The target is an anti-sigma factor antagonist from Thermomonospora, possibly a single domain of it: MRKVLTNEPQLDIATEAAADTNGWVIIRATGELDLATAPRLLEHVTGLTEDHRCPHVVLDLADLGFCDSTGLGTLITLHKRMQAAAGVLVLAGLTGQPLDLLARTGMDRRLALAADVAAATARSA

The starting binder is a nanobody, numbered sequentially along the chain shown: QVQLVESGGGLVQAGGTLKLSCAASGSTSSIYVMAWYRQAPGKQRELVASITDDGSTNYADSVKGRFTISKDNAENTLYLRMNSLKPEDTAVYYCKALSLRDGRVSIYWGQGTQVTVSS

Backbone model:
């Protein structure tokens, strides 16, 4: 009999099915970004980049309730990977504890942020 | 605002060399990556090469060893030196710049310059 360790919070990742977002792919992440969940986000976004079809990604984080140092490191890694592919990763809708973490570390000035998804996609002119 | 103007395209025989230029003007201090893309007739636009503000470069597999991306920060000009050109390199080449200022990203494209490689 195996003990289940799954009282830990989960991360839900959803890619918007509607394709006409002015060349942007919108990915919504809901829940908590930490050691347990970060690998799923990393693989999901990296898979889009490896498919070479998604150079402009908005990560909608309006419902992200928690982010630790592992989560922040993952966002930084994704930013650098998108940059290497000459693409862009915009973090939209950050509030609360995750935004506080970025501000305390100075990453709010080094990562691309937008107030919401609409603001993020309007800037691709 | 950033404006990008490509030049240096033309007709060249296979095996030849061309050097493309992309002059960036305007608010260029916020540019953190520049890149060359190309689009052949009937095909999707594809990344050819990129260079970041710290000088890191990336190349498509099809051009590695033949093409070199570089940037002159004093002139705000991006270059693509293309050696050992092949007919399949025939395309319109586009310059792209990404800028980041106060957490805001902007994407800029040039108008493109034609490269034609004859056999």
């Amino acid at each position: 009999m195996r003990k289940v360790l799954t009282n830990e919070p989960q991360l839900d990742i959803a890619t918007e099915a509607a394709a006409d977002t002015n060349g942007w792919v919108i990915i919504r992440a809901t829940g908590e970004l930490d050691l347990a969940t970060a690998p799923r986000l990393l693989e999901h976004v990296t898979g889009l980049t490896e498919d070479h079809r998604c150079p402009h990604v908005v990560l909608d984080l309006a419902d992200l309730g928690f982010c630790d140092s592992t989560g922040l490191g993952t966002l930084i890694t994704l930013h650098k990977r998108m940059q290497a592919a000459a693409g862009v990763l915009v973090l939209a809708g950050l509030t609360g504890q995750p935004l506080d973490l970025l501000a305390r570390t100075g990453m709010d000035r080094r990562l691309a942020l937008a107030a919401d998804v609409a603001a993020a996609t309007a800037r691709s002119a | 605002q950033v404006q990008l103007v490509e030049s240096g395209g033309g007709l060249v025989q296979a095996g030849g060399t061309l050097k493309l230029s992309c002059a960036a003007s305007g608010s260029t201090s916020s540019i953190y990556v520049m890149a060359w893309y190309r689009q052949a007739p009937g095909k999707q636009r594809e990344l050819v090469a990129s260079i970041t503000d710290d000088g890191s470069t990336n190349y498509a597999d099809s051009v590695k060893g033949r093409f070199t991306i570089s940037k002159d920060n004093a002139e705000n000009t991006l270059y693509l030196r293309m050696n050992s050109l092949k007919p399949e390199d025939t395309a319109v080449y586009y310059c792209k710049a990404l800028s980041l200022r106060d957490g805001r990203v902007s994407i800029y494209w040039g108008q493109g310059t034609q490269v034609t490689v004859s056999s």

The site spans the target's helical Gln83 to Ala85, the loop residues Ala86 and Gly87, strand residues His56 and Val88, and a region including Ala112, Leu113, Arg123 and Ser124. The binder's CDR1, CDR2 and framework gather around Gln83 to Ala86, while CDR3 reaches across the rest. All structures and binding changes here come from computation, and none has been observed experimentally. Mutations are always in the binder, and the residues they contact belong to the target.

The first step is p.Gly103Tyr, at a CDR3 glycine whose backbone hydrogen-bonds to that of Leu113. It is predicted to weaken binding greatly. No reliable bound arrangement emerges, perhaps because a ring cannot fit where the backbones approach so closely.

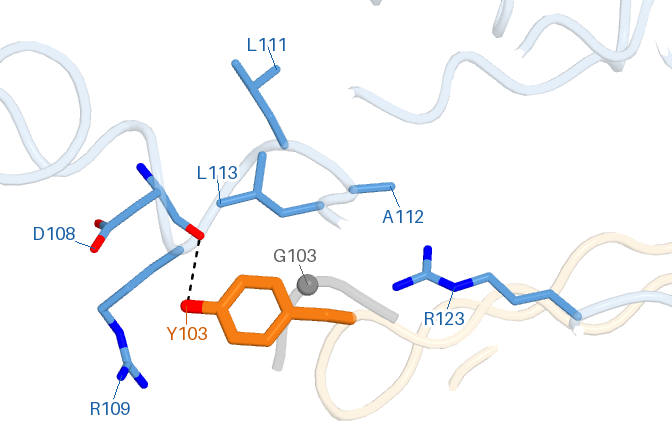
The p.Gly103Tyr site near target Ala112 and Leu113, with the old side chain gray, the new one orange and target residues blue. Dashes in these pictures mark polar contacts in a single prediction; the description keeps to bonds found in a majority of the models.

Next, p.Tyr32Ala removes a CDR1 ring that rests against Gln83. The result is a large predicted loss. The binder's placement becomes uncertain, suggesting that the tyrosine helps seat it on the helix.

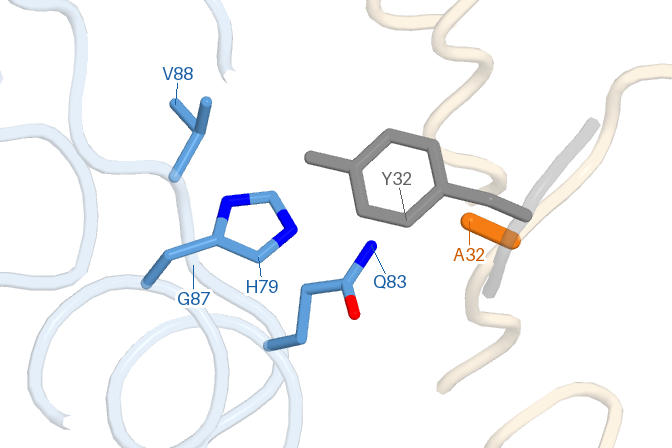
The p.Tyr32Ala site with target His79, Gln83 and Val88.

In p.Leu100Phe/p.Val105Ala, the outgoing CDR3 residues touch Ala112 and Val88, respectively. This design is predicted to bind more tightly and becomes the running best. The binder shifts, with Phe100 covering Val90, Ala112 and Leu113, and Ala105 meeting Trp24. Binder Tyr32 gains a hydrogen bond to His79 and contact with Val88, and binder Val33 reaches Ala86, while binder Tyr37 and Gly103 lose their hydrogen bonds to the target's backbone. Fuller coverage of a nonpolar patch may explain the gain, but this step cannot separate the two mutations.

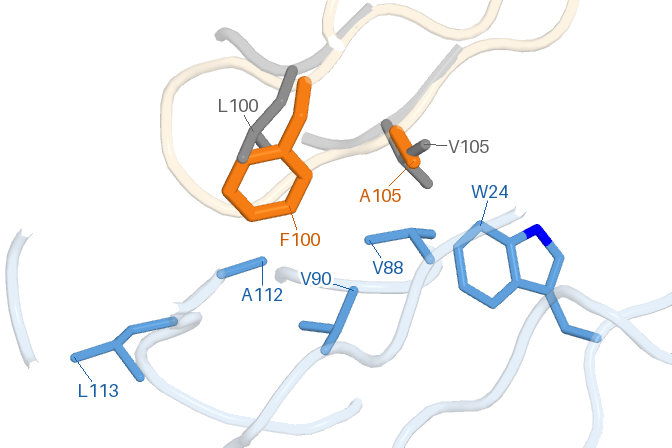
The p.Leu100Phe/p.Val105Ala sites with target Trp24, Val88, Val90, Ala112 and Leu113, the old binder overlaid on the new pose.

The mutation p.Ser106Asp alters a CDR3 residue with no persistent target contact. It is predicted to strengthen binding and is carried forward. Asp106 only brushes Arg123 and Ser124, so attraction between its negative charge and the arginine is plausible, though no salt bridge appears.

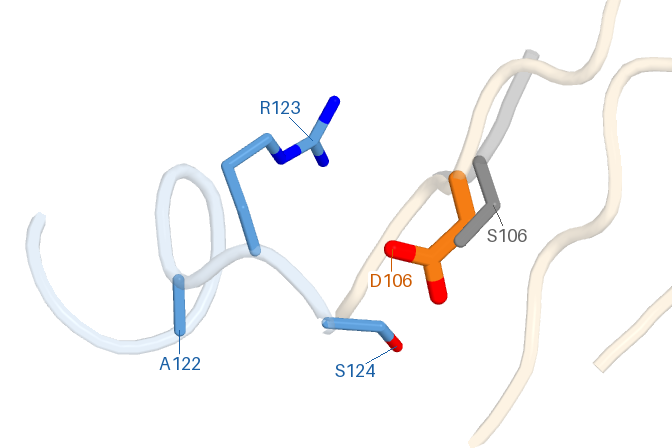
The p.Ser106Asp site with target Arg123 and Ser124.

In CDR2, p.Thr52Gly removes a side chain lying against Gln83. A predicted gain follows, and the mutation joins the running best. Gly52 itself hardly reaches Gln83, but binder Asp53 and the backbone of binder Tyr32 now hydrogen-bond to it, and binder Val33 closes against it. The branched threonine probably obstructed these neighbors.

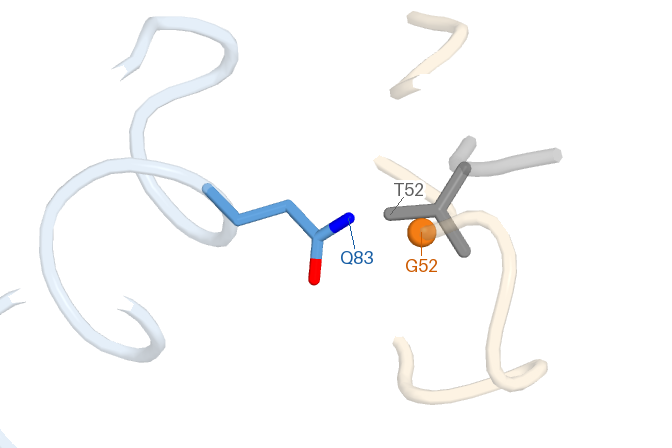
The p.Thr52Gly site with target Gln83.

The step p.Phe100Leu/p.Gly103Tyr replaces the ring covering Val90, Ala112 and Leu113, together with a glycine that now skims Val90, Leu113, Ala114, Ala119 and Ala120. The pair is predicted to weaken binding and is not kept. Leu100 touches Val88 instead, Tyr103 lies against Leu113, Ala114 and Ala119, and binder Arg104 leaves Ala122. Lost coverage at 100, crowding at 103, or both could be responsible.

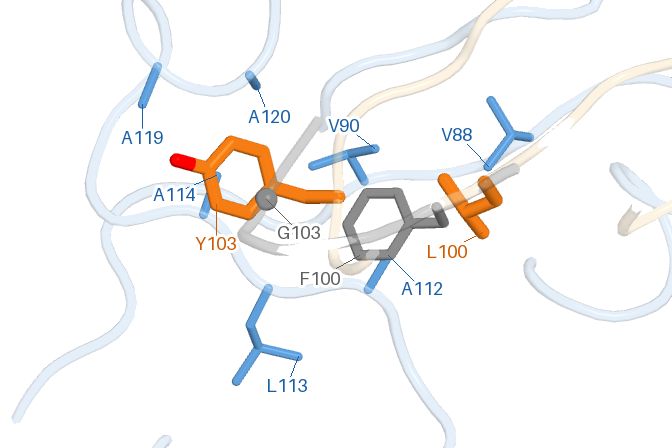
The p.Phe100Leu/p.Gly103Tyr sites with target Val88, Val90, Leu113, Ala114 and Ala119.

With p.Arg104Trp, the residue replaced is a CDR3 arginine that lies along Ala122 and Ser124. The variant is predicted to bind far more weakly. Trp104 contacts Arg123 instead, and binder Phe100 slips off Leu113. Arginine's flexible, polar side chain may suit this edge of the site better.

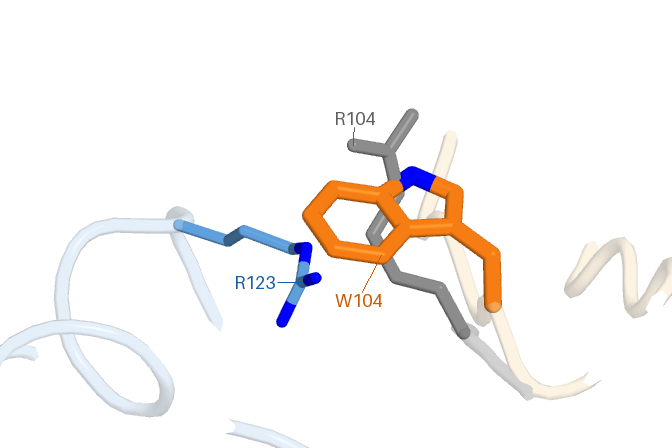
The p.Arg104Trp site with target Arg123, the old binder overlaid on the new pose.

The step p.Tyr32Trp/p.Arg104Ser changes that arginine along with the tyrosine, which hydrogen-bonds to His79 and nestles among His79, Gln83 and Val88. The outcome is a predicted loss. Trp32 retains the backbone bond to Gln83 and touches His79, Arg110, Leu111 and Ala112, but lacks the His79 hydrogen bond. Ser104 meets only Arg123. Both positions give up their earlier fit, so either may account for the result.

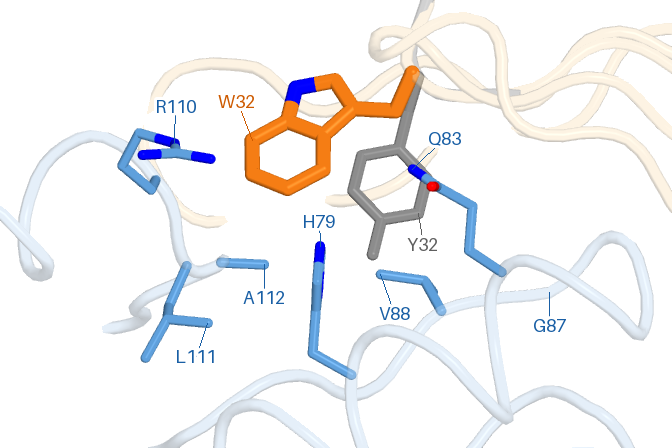
The p.Tyr32Trp site with target His79, Gln83, Arg110, Leu111 and Ala112.

Starting again from the running best, p.Tyr32Asp puts a short acid in place of the ring against His79, Gln83 and Val88. Binding is predicted to weaken sharply. Asp32 holds no lasting contact and the binder moves: its Asp53 loses the bond to Gln83 and its Phe100 leaves Val90. New CDR3 contacts with Trp24, Ala86 and Val88 apparently cannot compensate. Like alanine, aspartate is probably too short to span the helix and strand.

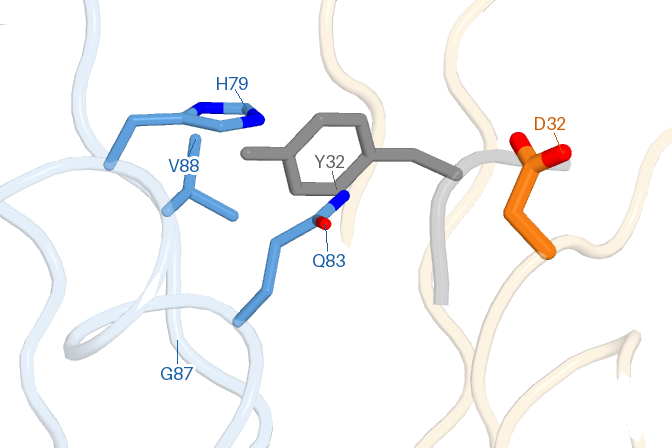
The p.Tyr32Asp site with target His79, Gln83 and Val88.

In CDR3, p.Leu98Tyr enlarges a residue seated on Gly87 and Val88. This brings a large predicted loss. Tyr98 keeps only Val88, binder Lys96 loses its hydrogen bond to His56, and binder Val33 leaves Ala86. Despite new contacts from binder Leu47 and Asp53, the ring seems too bulky for a spot so near the target's backbone.

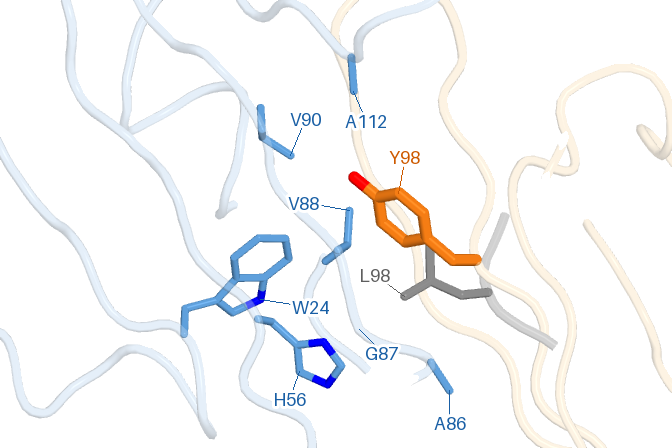
The p.Leu98Tyr site with target His56, Ala86, Gly87 and Val88.

The step p.Arg104Phe/p.Asp106Pro replaces the arginine against Ala122 and Ser124 and the aspartate, which in the running best hydrogen-bonds to Ser124. The design is predicted to bind more weakly. Phe104 retains only Ser124, and Pro106 has no stable partner. Removing polar groups from this polar edge may be costly, though neither mutation is isolated.

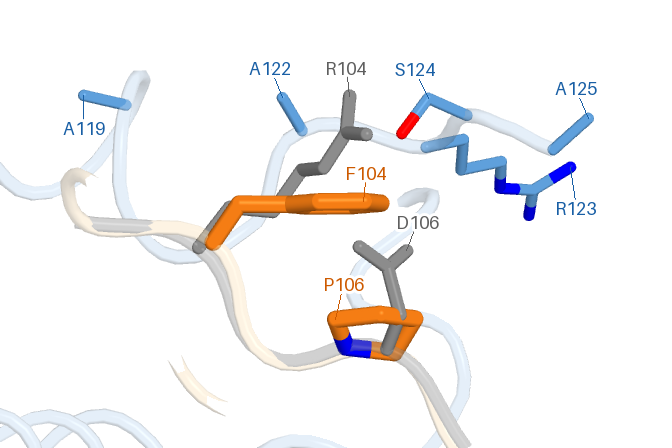
The p.Arg104Phe/p.Asp106Pro sites with target Ala122, Arg123 and Ser124.

Back in CDR2, p.Gly52Pro replaces the glycine that grazes Gln83. Predicted binding is essentially unchanged, and the running best stands. Pro52 contacts Gln83, while binder Val33 loses that contact and binder Asn58 loses its hydrogen bond to Ala84. These changes may roughly cancel.

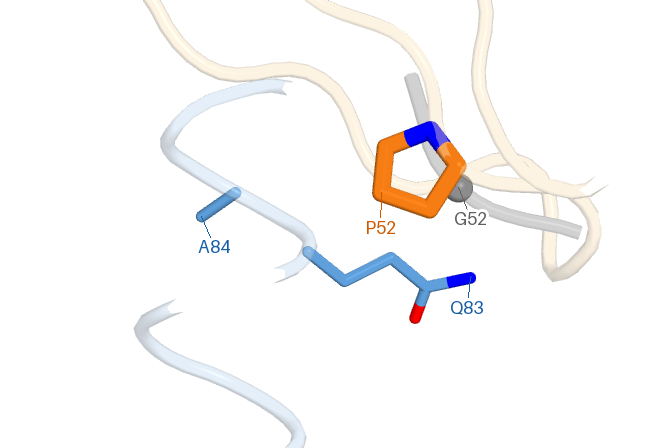
The p.Gly52Pro site with target Gln83 and Ala84.

The mutation p.Gly52Ser adds a small polar side chain at the same glycine beside Gln83. Predicted binding again stays level, and glycine is retained. Ser52 touches Gln83 without displacing its neighbors, suggesting that a compact side chain fits here but adds little.

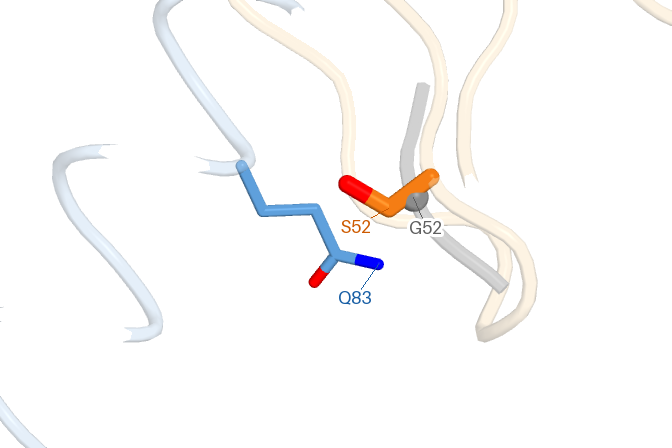
The p.Gly52Ser site with target Gln83.

In p.Gly103Trp, the largest side chain replaces the glycine lying lightly against Leu113, Ala114 and nearby residues. It is predicted to weaken binding severely. No dependable complex is found, which again suggests too little room.

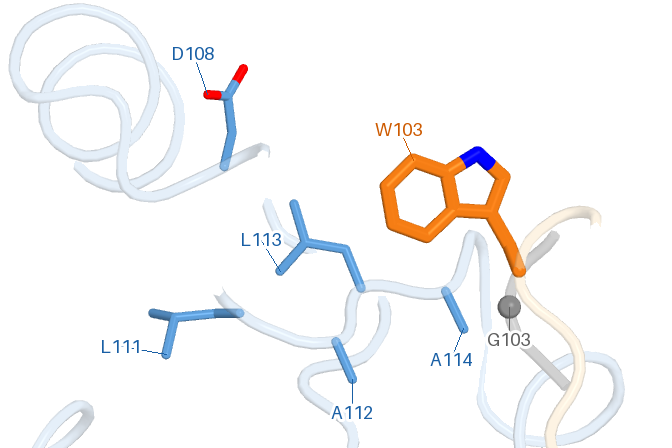
The p.Gly103Trp site with target Ala112, Leu113 and Ala114.

The step p.Gly103Arg tries a flexible, charged residue at that same lightly touching glycine. The predicted loss is large. Arg103 forms a salt bridge with Asp108 and a backbone hydrogen bond with Leu113, contacting both, while binder Tyr32 loses its backbone bond to Gln83. The contacts alone do not explain so large a loss; the loop may need glycine's small size or backbone freedom.

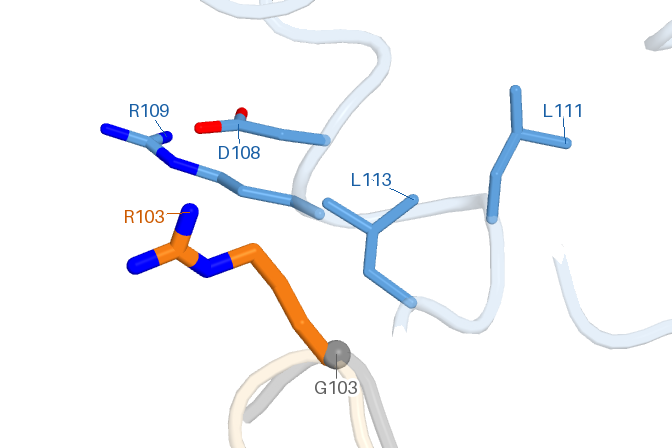
The p.Gly103Arg site with target Asp108 and Leu113, the old binder overlaid on the new pose.

At the end of CDR1, p.Ala35Thr enlarges a residue that just reaches Ala86. The variant is predicted to bind much more weakly. Its position on the target is unresolved, possibly because a branched side chain crowds the space that receives Ala86.

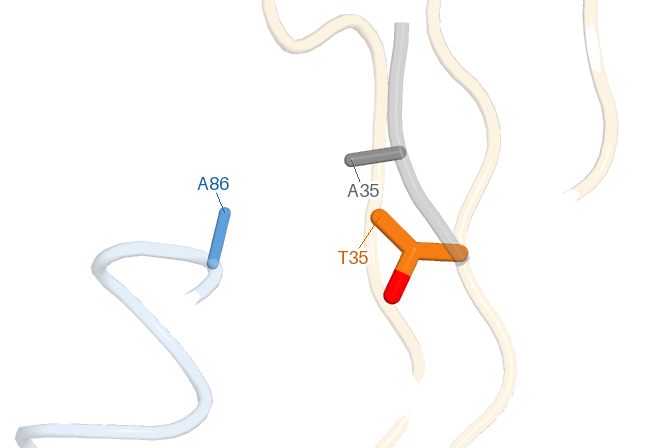
The p.Ala35Thr site with target Ala86.

In CDR2, p.Asn58Ile replaces an amide that touches Ala84 and hydrogen-bonds to its backbone. A large predicted loss results. Ile58 keeps the contact but cannot make the bond. Since the Pro52 variant loses that bond without an overall cost, isoleucine's branched, nonpolar shape may also matter.

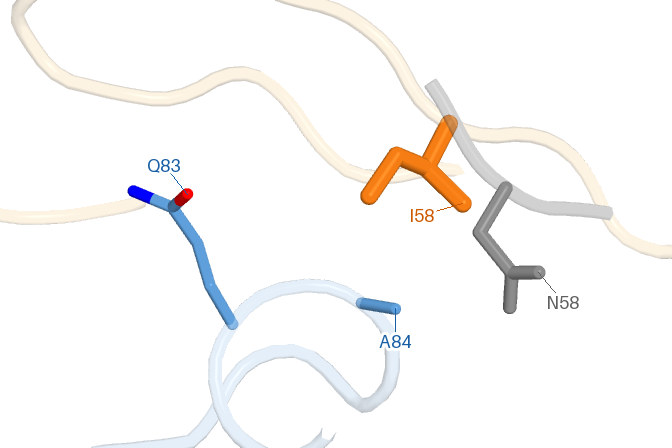
The p.Asn58Ile site with target Gln83 and Ala84.

The best design overall carries p.Thr52Gly/p.Leu100Phe/p.Val105Ala/p.Ser106Asp. It has a confidently modelled interface and is predicted to bind far more tightly than the starting nanobody: QVQLVESGGGLVQAGGTLKLSCAASGSTSSIYVMAWYRQAPGKQRELVASIGDDGSTNYADSVKGRFTISKDNAENTLYLRMNSLKPEDTAVYYCKALSFRDGRADIYWGQGTQVTVSS

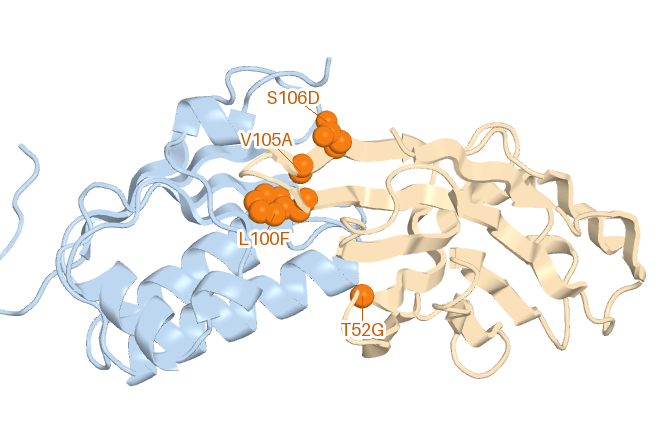
The final complex, with the target pale blue, the binder pale orange and side chains that differ from the start as orange spheres.

Against this target, the predictions favor a close fit around its Gln83 to Val88 segment. On the binder, that means tyrosine at 32 to span His79, Gln83 and Val88, asparagine at 58 beside Ala84, and leucine at 98 over Gly87. Position 52 can be glycine, serine or proline. Binder Ser50, Asp53 and Lys96 supply further hydrogen bonds, though they were never varied. Across the target's nonpolar face, the favored pairing is Phe100 with Ala105 on the binder, and beside the target's Ala122 to Ser124 it is Arg104 with Asp106. The predictions disfavor shortening the side chain at 32, restoring threonine at 52, placing rings at 98 or 104, putting isoleucine at 58, and adding bulk at the binder's Ala35 or Gly103, even when that bulk brings a salt bridge.